Target, an Actinomycetes phosphopantetheine-binding protein (possibly a single domain of it): MALEQDDQLRALWREVLGPDADPAAGFINSGGDSFKAVLLATRVFETTGRDLDYLDVLEADGLDALRALVARTAPRG

Starting binder, a 125-residue nanobody: QVQLVESGGGSVQAGGSLRLSCAASGTTSSIRVFGWFRQAPGKEREGVAALIVRYGKTYYADSVKGRFTVSLDNAKNTVYLQMNSLKPEDTALYYCAAFALEPLSDGGLELYTYWGQGTQVTVSA

A model of the two together, with the target as the first chain:
């Protein structure tokens, strides 16, 4: 369900960037770096089957941008 | 807690090679990503190479791709950075990082980042 997946993505965002990360702030502005982006992309793949490009994760302007990335990325079968 | 101990830095001529090592100890089963970072004088710290422990997948900065190789000896909990075809612009303090996901009491995970002390690499023209 879109709502259940949305809760999972918020949890992963906070897992990687910290419990106080502002979902409206960008990944880099929240203390993200390229290797945290690799980790987040890996965790998204493990939970949703969506194989995100870590560079797109690095450049995400917030949690909503991550949601959009996931929504437009087909599950890898 | 994870401790990281780097070694293998030094001085070489341009075109030379060095191999850095990073030995991890402590609660190493929680480590999900090993990373190598570097910082040159007057520049911001940058990621150089990463390895995902579970899958063995590697990532490289464009500036080092094809010249540097990251690898893991899982039995020794030691990650390596093989640096070939070194250039003066590779001169920097190199440090190893470990990105660990550690369990919380509620069943969630929390990211901890551990850093080594750094090892100097100097490449002469």
């Amino acid at each position: 369900m879109a709502l259940e997946q949305d809760d999972q993505l918020r949890a992963l965002w906070r897992e990687v960037l910290g419990p106080d990360a502002d979902p409206a702030a960008g990944f880099i502005n929240s203390g993200g770096d390229s290797f945290k982006a690799v980790l987040l992309a890996t965790r998204v793949f493990e939970t949703t089957g969506r194989d995100l490009d870590y560079l797109d994760v690095l450049e995400a302007d917030g949690l909503d941008a991550l949601r959009a990335l996931v929504a437009r990325t087909a599950p890898r079968g | 807690q994870v401790q990281l101990v780097e070694s293998g830095g030094g001085s070489v001529q341009a075109g030379g090679s060095l191999r850095l090592s990073c030995a991890a100890s402590g609660t190493t089963s929680s480590i999900r990503v090993f990373g190598w970072f570097r910082q040159a004088p007057g520049k911001e710290r940058e990621g150089v190479a990463a390895l995902i422990v579970r899958y063995g997948k590697t990532y490289y900065a464009d500036s080092v791709k094809g010249r540097f190789t990251v690898s893991l000896d899982n039995a020794k909990n030691t990650v390596y950075l093989q640096m070939n075809s070194l250039k003066p612009e590779d001169t920097a303090l190199y440090y190893c990082a470990a990105f660990a996901l550690e369990p919380l009491s509620d069943g969630g995970l929390e990211l901890y980042t551990y850093w080594g002390q750094g090892t100097q690499v100097t490449v002469s023209a």

The site was mostly helical. Target Phe35, Val38, Leu39 and Thr42 formed a largely nonpolar centre, bordered by Tyr54 and the charged Glu15, Asp33, Lys36, Arg43 and Glu46. The binder's CDR1 loop rested on target Leu39, CDR2 covered the side bearing Val38 and Glu46, and CDR3 stretched from Phe35 to Glu15. Binder Phe37 and Ala50 also met target Phe35.

Residues are numbered sequentially along each chain, without an antibody numbering scheme. Nothing here was measured experimentally: all structures and binding effects were computational predictions.

## Mutant 1: Tyr112 to Gln

The first substitution, binder Tyr112 to Gln, changed a CDR3 residue that had no stable contact with the target. In the prediction, it seemed to help binding and was carried forward. The glutamine made no stable contact either, so the contacts did not explain the gain.

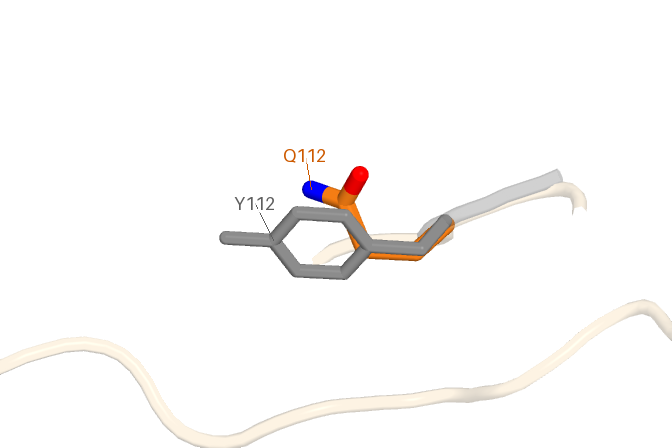
Binder Tyr112 to Gln, with the old side chain gray and the new one orange; target residues, blue in other close-ups, are too distant to appear. Throughout, dashed lines are the polar contacts of just the one model drawn; the discussion ignores those that don't recur across predictions.

## Mutant 2: Tyr55 to Lys

Binder Tyr55 in CDR2 lay against target Thr42 and Glu46 and hydrogen-bonded to the latter. With Tyr55 to Lys, the predicted association deteriorated sharply from the running best. No reliable pose emerged. Although lysine could in principle pair with glutamate, its charge apparently could not replace the ring and hydroxyl.

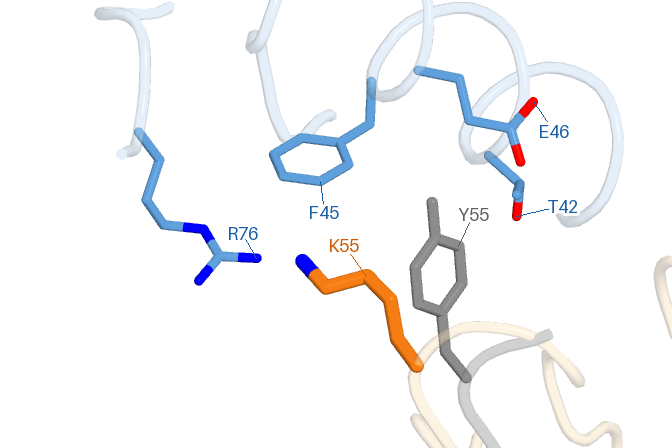
Binder Tyr55 to Lys, with target Thr42, Phe45, Glu46 and Arg76.

## Mutant 3: Leu109 to Gln

Binder Leu109 to Gln put a polar amide where a CDR3 leucine had leaned on target Glu15. The mutant came out far behind the running best in predicted binding, and its placement was uncertain. The leucine may have been covering the nonpolar stem of the glutamate, a job less suited to an amide.

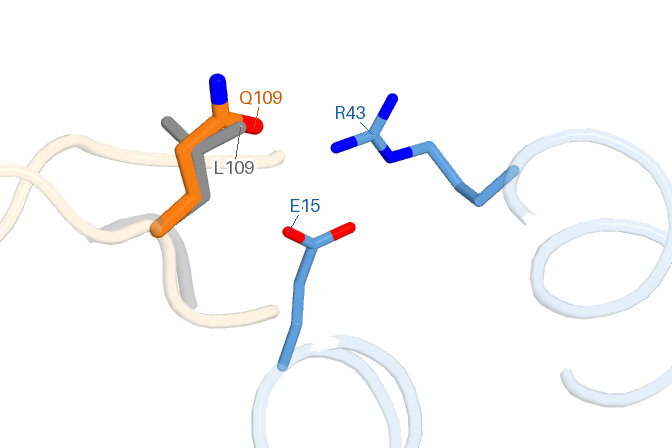
Binder Leu109 to Gln, beside target Glu15 and Arg43.

## Mutant 4: Tyr59 to Leu

Binder Tyr59 in CDR2 touched target Val38 and Tyr54. Applied to the running best, Tyr59 to Leu was predicted to be highly detrimental to binding. The complex could not be modelled with confidence. Since leucine is nonpolar, hydrophobicity alone was probably insufficient here.

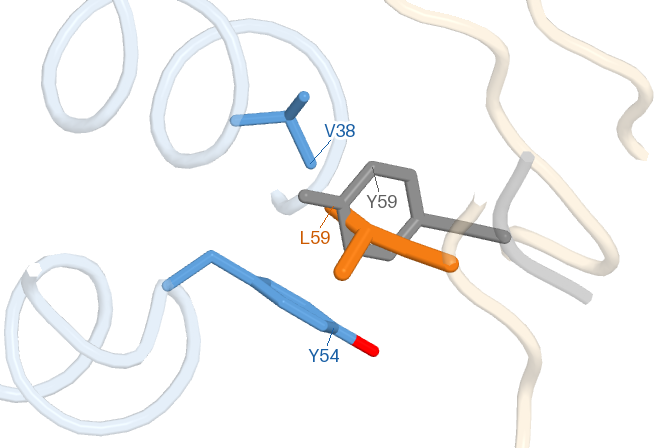
Binder Tyr59 to Leu, facing target Val38 and Tyr54.

## Mutant 5: Tyr59 to Gln

Binder Tyr59 to Gln exchanged the same ring, next to target Val38 and Tyr54, for a flexible polar side chain. This seemed to hurt predicted binding badly, and left no trustworthy pose. Glutamine can form hydrogen bonds, but presumably lacked the broad surface that tyrosine offered.

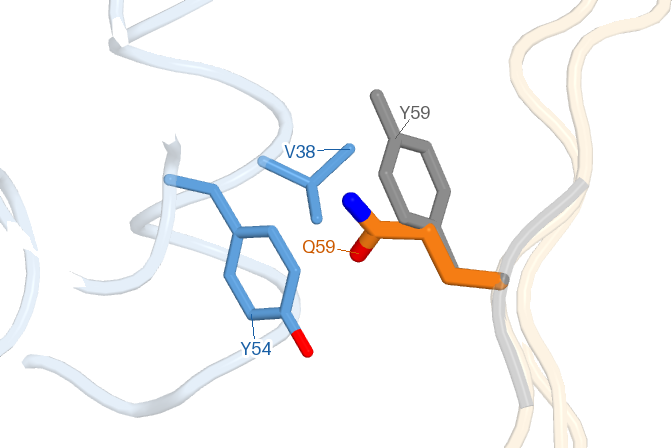
Binder Tyr59 to Gln, laid onto the earlier design's pose beside target Val38 and Tyr54.

## Mutant 6: Leu109 to His

Binder Leu109 to His replaced the leucine on target Glu15 with a polar ring. With this substitution, the modelled association fell far below that of the running best. The new contacts could not be established. Histidine is mostly uncharged at neutral pH, so it may have sacrificed nonpolar contact without gaining much attraction to the glutamate.

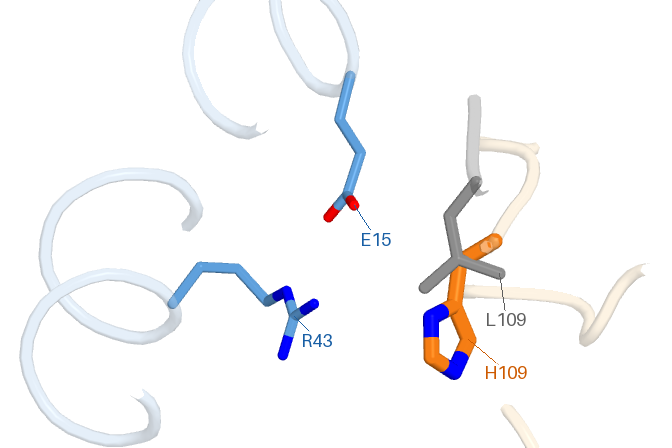
Binder Leu109 to His, near target Glu15 and Arg43.

## Mutant 7: Leu101 to His

Binder Leu101 in CDR3 sat among target Glu15, Leu39 and Arg43. Leu101 to His was expected, if tested, to finish far behind the running best. It gave no dependable pose. A rigid polar ring probably fitted poorly between a leucine and the stems of charged side chains.

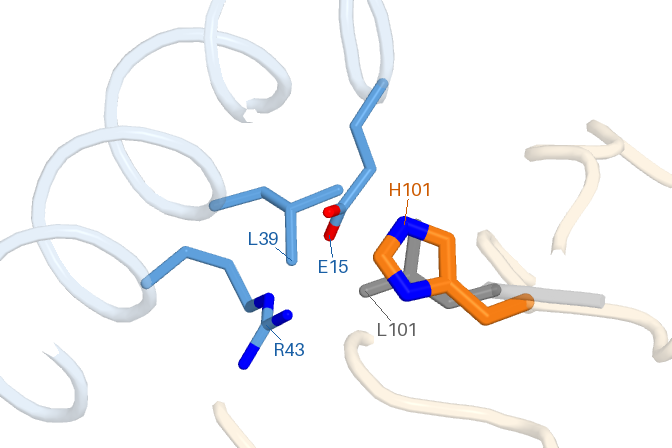
Binder Leu101 to His, overlaid on the earlier design's pose with target Glu15, Leu39 and Arg43.

## Mutant 8: Val33 to Arg

Binder Val33 to Arg replaced a small CDR1 residue that touched target Leu39. The substitution was predicted to be severely detrimental to binding, and the binder could not be placed reliably. A likely cause was the cost of burying a large, charged group against the nonpolar centre of the site.

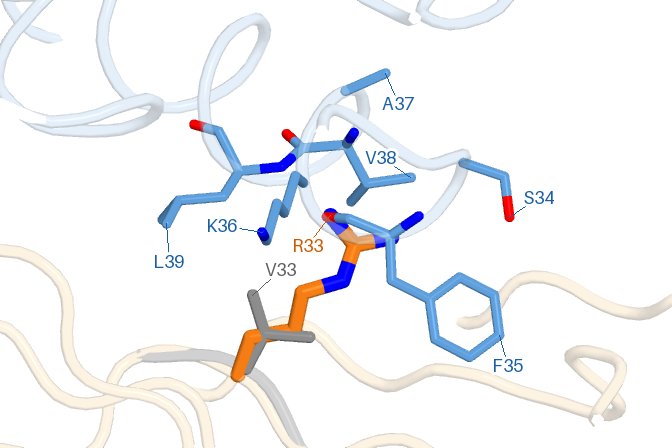
Binder Val33 to Arg, laid onto the earlier design's pose along target Ser34 through Leu39.

## Mutant 9: Arg32 to Gln

Binder Arg32 in CDR1 touched target Leu39 and lay near the like charge of target Arg43. Its initial salt bridge to target Glu46 was absent from the running best. Arg32 to Gln seemed to hurt computed binding. Glutamine kept the leucine contact and removed the apparent repulsion, so arginine's length or its attraction to the nearby glutamate may have mattered more.

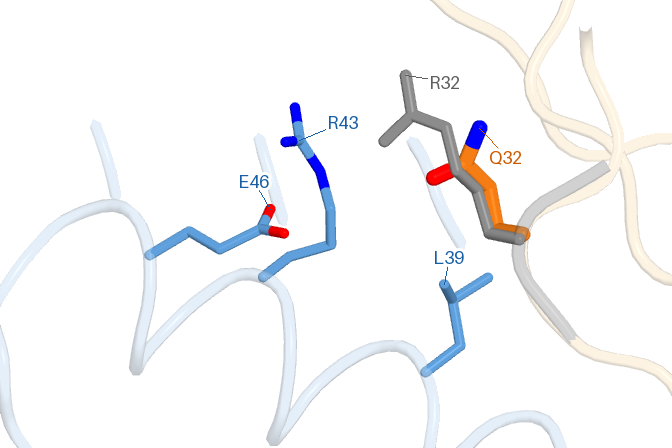
Binder Arg32 to Gln, with target Leu39, Arg43 and Glu46.

## Mutant 10: Arg32 to Asn

Binder Arg32 to Asn put a shorter amide in place of the arginine beside target Leu39 and Arg43. With it, the predicted association deteriorated relative to the running best. Asparagine only grazed the leucine. Lost reach could not explain both amide results, since glutamine had kept that contact, so the positive charge may have been useful.

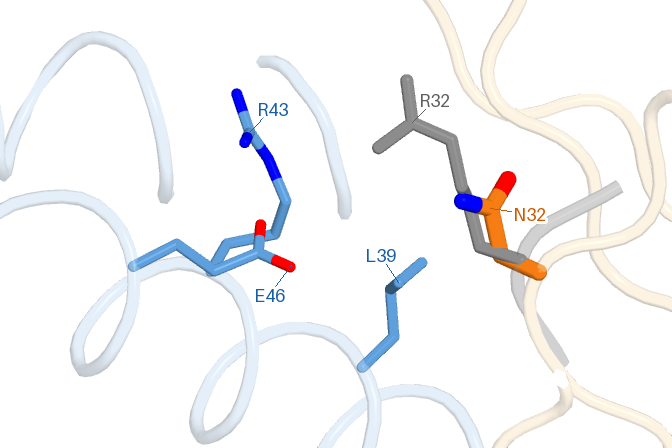
Binder Arg32 to Asn, with target Leu39, Arg43 and Glu46.

## Mutant 11: Arg54 to Tyr

Binder Arg54 in CDR2 formed a salt bridge with target Glu46. The prediction placed Arg54 to Tyr behind the running best. Tyrosine found no lasting contact with the target, which suggested that this position contributed through its charge pair.

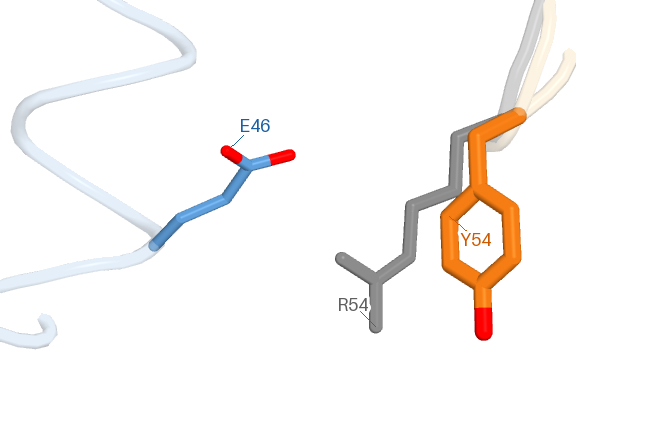
Binder Arg54 to Tyr, opposite target Glu46.

## Mutant 12: Tyr59 to Val

Binder Tyr59 to Val left a short, branched side chain where the ring had met target Val38 and Tyr54. It was predicted to be strongly detrimental to binding, and no convincing pose resulted. As with leucine, a smaller aliphatic group probably could not span the same surface.

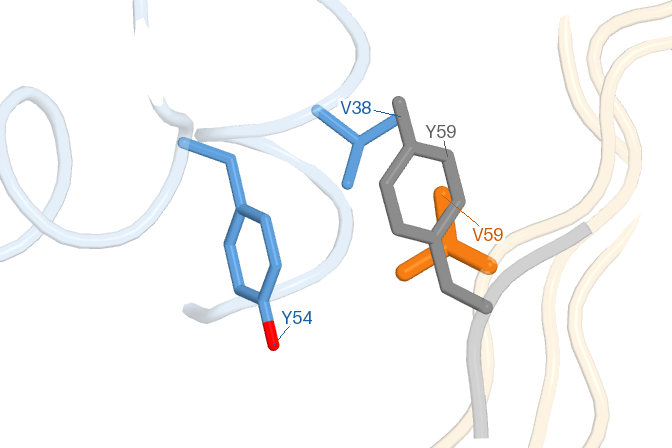
Binder Tyr59 to Val, beside target Val38 and Tyr54.

## Mutant 13: Leu111 to Tyr

Binder Leu111 in CDR3 nestled among target Val16, Lys36 and Leu39, while its backbone hydrogen-bonded to that of target Glu15. Leu111 to Tyr seemed to hurt predicted binding greatly. The resulting arrangement was uncertain, but the ring may have been too large for a recess that suited leucine.

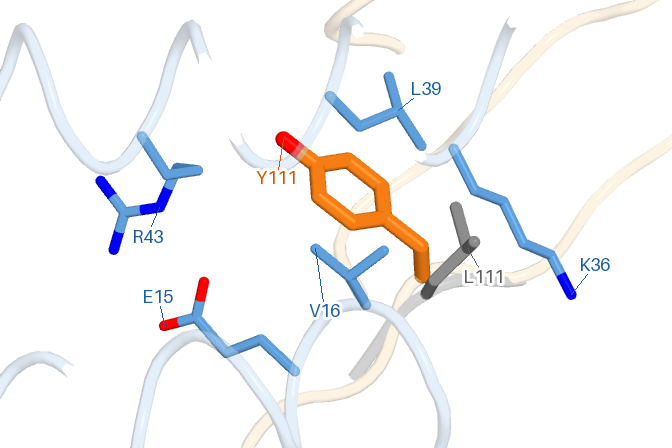
Binder Leu111 to Tyr, among target Glu15, Val16, Lys36, Leu39 and Arg43.

## Mutant 14: Glu110 to Gln

Binder Glu110 in CDR3 only brushed target Glu15 and Pro19. With Glu110 to Gln, the predicted association improved, and the substitution joined Gln112 in the running best. The new amide hydrogen-bonded to the backbone of target Glu15. The gain plausibly came from supplying a hydrogen-bond donor while removing a negative charge beside an acidic residue.

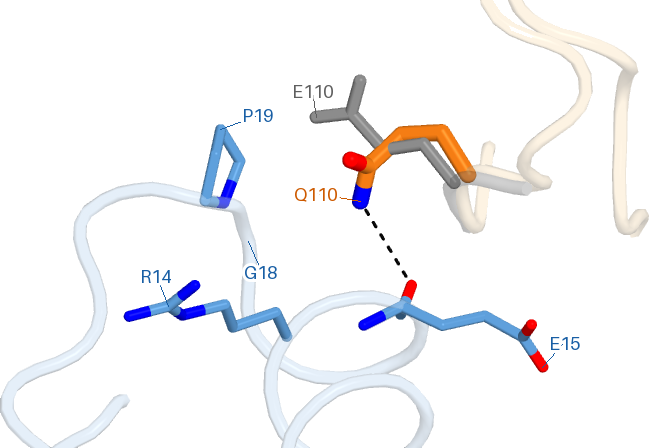
Binder Glu110 to Gln, with target Arg14, Glu15, Gly18 and Pro19.

## Mutant 15: Tyr59 to Ser

Binder Tyr59 to Ser kept a hydroxyl but removed the ring that touched target Val38 and Tyr54. This mutant was expected to trail the running best by a wide margin. Its pose was unresolved, like those of the leucine, glutamine and valine mutants, pointing to the missing ring as the common cause.

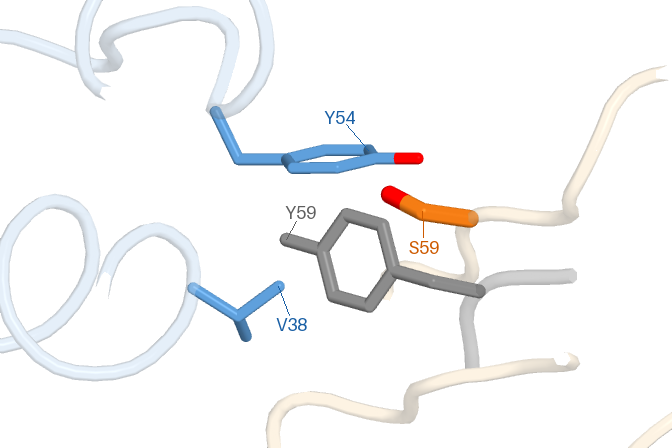
Binder Tyr59 to Ser, facing target Val38 and Tyr54.

## Mutant 16: Phe99 to Tyr

Binder Phe99 in CDR3 rested against target Phe35 and Lys36. Applied to the running best, Phe99 to Tyr was predicted to benefit binding, and it was carried forward with Gln110 and Gln112. Tyrosine preserved those contacts and added a hydrogen bond to target Asp33. Its hydroxyl probably helped by reaching a polar partner without disturbing the ring's fit.

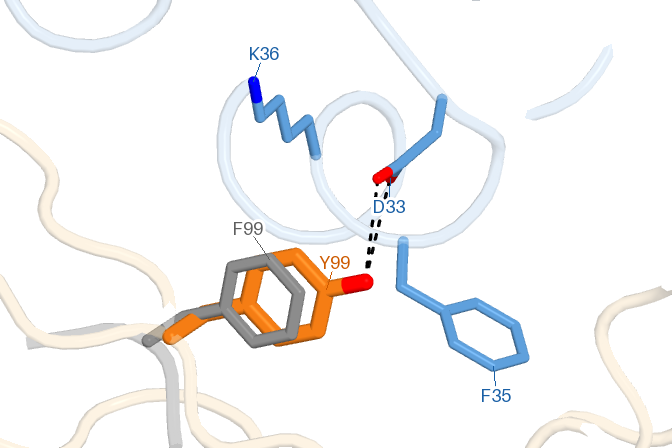
Binder Phe99 to Tyr, with target Asp33, Phe35 and Lys36.

## Mutant 17: Val33 to Met

Binder Val33 to Met lengthened the nonpolar side chain on target Leu39. It seemed not to matter for predicted binding and was not kept. Methionine touched target Phe35 and Val38 instead. Meanwhile, binder Arg32 lost contact with target Leu39, binder Ile52 with target Thr42, and binder Tyr99 lost its hydrogen bond to target Asp33. The gains and losses apparently cancelled.

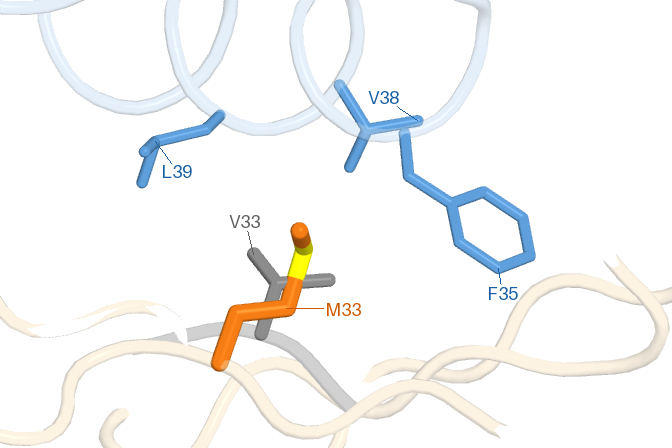
Binder Val33 to Met, near target Phe35, Val38 and Leu39.

## Mutant 18: Leu109 to Lys

Binder Leu109 to Lys introduced a positive charge where leucine had touched target Glu15. With it, the computed association weakened. Lysine still lay against the glutamate but came close to the like charge of target Arg43. Repulsion may have contributed, although the glutamine and histidine results, obtained on an earlier running best, suggested a broader preference for a nonpolar residue.

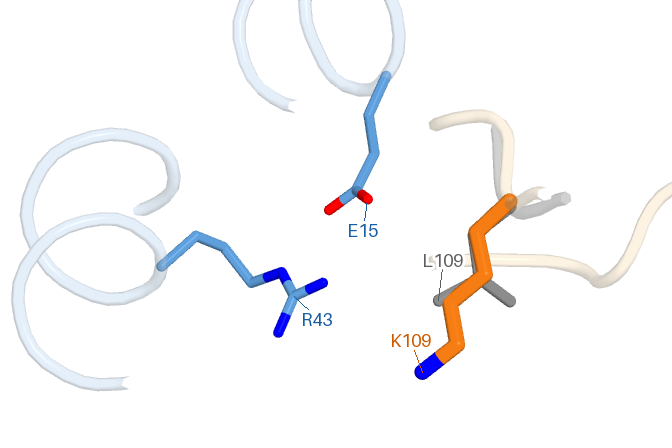
Binder Leu109 to Lys, beside target Glu15 and Arg43.

## Mutant 19: Leu111 to Val

Binder Leu111 to Val shortened the residue that contacted target Val16, Lys36 and Leu39 and bonded to the Glu15 backbone. In predicted binding, it came out behind the running best. Valine kept these interactions except the one with Lys36. Binder Leu101 also lost contact with target Leu39, and binder Gln110 lost its hydrogen bond to target Glu15. Underfilling the recess probably shifted the loop; together with the tyrosine result, this implied a narrow size preference.

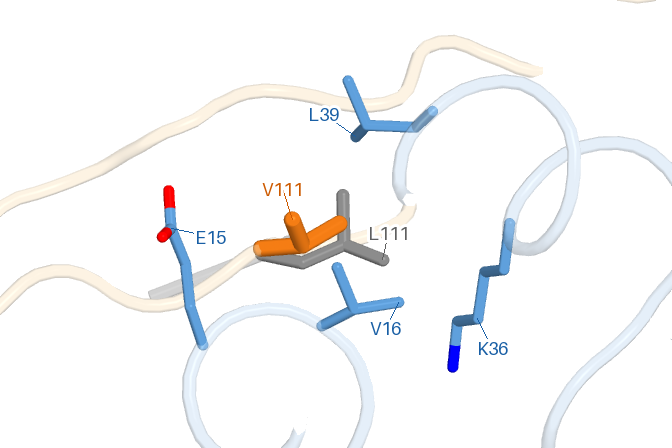
Binder Leu111 to Val, among target Glu15, Val16, Lys36 and Leu39.

## The final design and the target's preferences

The best design overall combined Phe99 to Tyr, Glu110 to Gln and Tyr112 to Gln, all in CDR3. It was predicted to bind far better than the starting nanobody, and its interface was modelled with confidence.

Final binder: QVQLVESGGGSVQAGGSLRLSCAASGTTSSIRVFGWFRQAPGKEREGVAALIVRYGKTYYADSVKGRFTVSLDNAKNTVYLQMNSLKPEDTALYYCAAYALEPLSDGGLQLQTYWGQGTQVTVSA

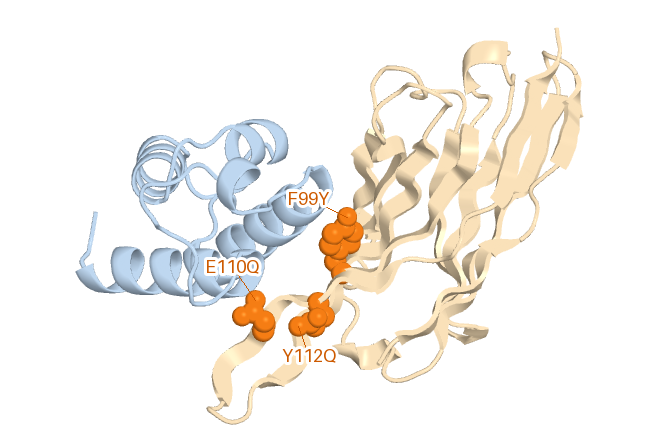
The final complex, with the target pale blue, the binder pale orange and the side chains that differ from the start as orange spheres.

The predictions favored nonpolar side chains around target Leu39 and the stem of Glu15. Leucine was preferred at binder positions 101, 109 and 111, and at 111 both a larger and a smaller residue did worse. Binder position 33 accepted valine or methionine. Tyrosine was favored at binder position 59, against target Val38 and Tyr54, and at position 55, against target Thr42 and Glu46, though no other aromatic residue was tried at either. Binder Phe37, Ala50 and Ile52 also lined the interface but were never varied.

Around that centre, the predictions favored arginine at binder position 54 to pair with target Glu46, and arginine over neutral amides at position 32. They also rewarded hydrogen-bond donors that changed shape very little: binder Tyr99 for target Asp33, and binder Gln110 for the backbone of target Glu15. Binder Gln112 was favored without any evident contact. The changes to avoid, by these predictions, were removing the CDR2 rings, resizing binder Leu111, and putting polar or charged groups at the nonpolar positions, even where an opposite charge on the target lay close by.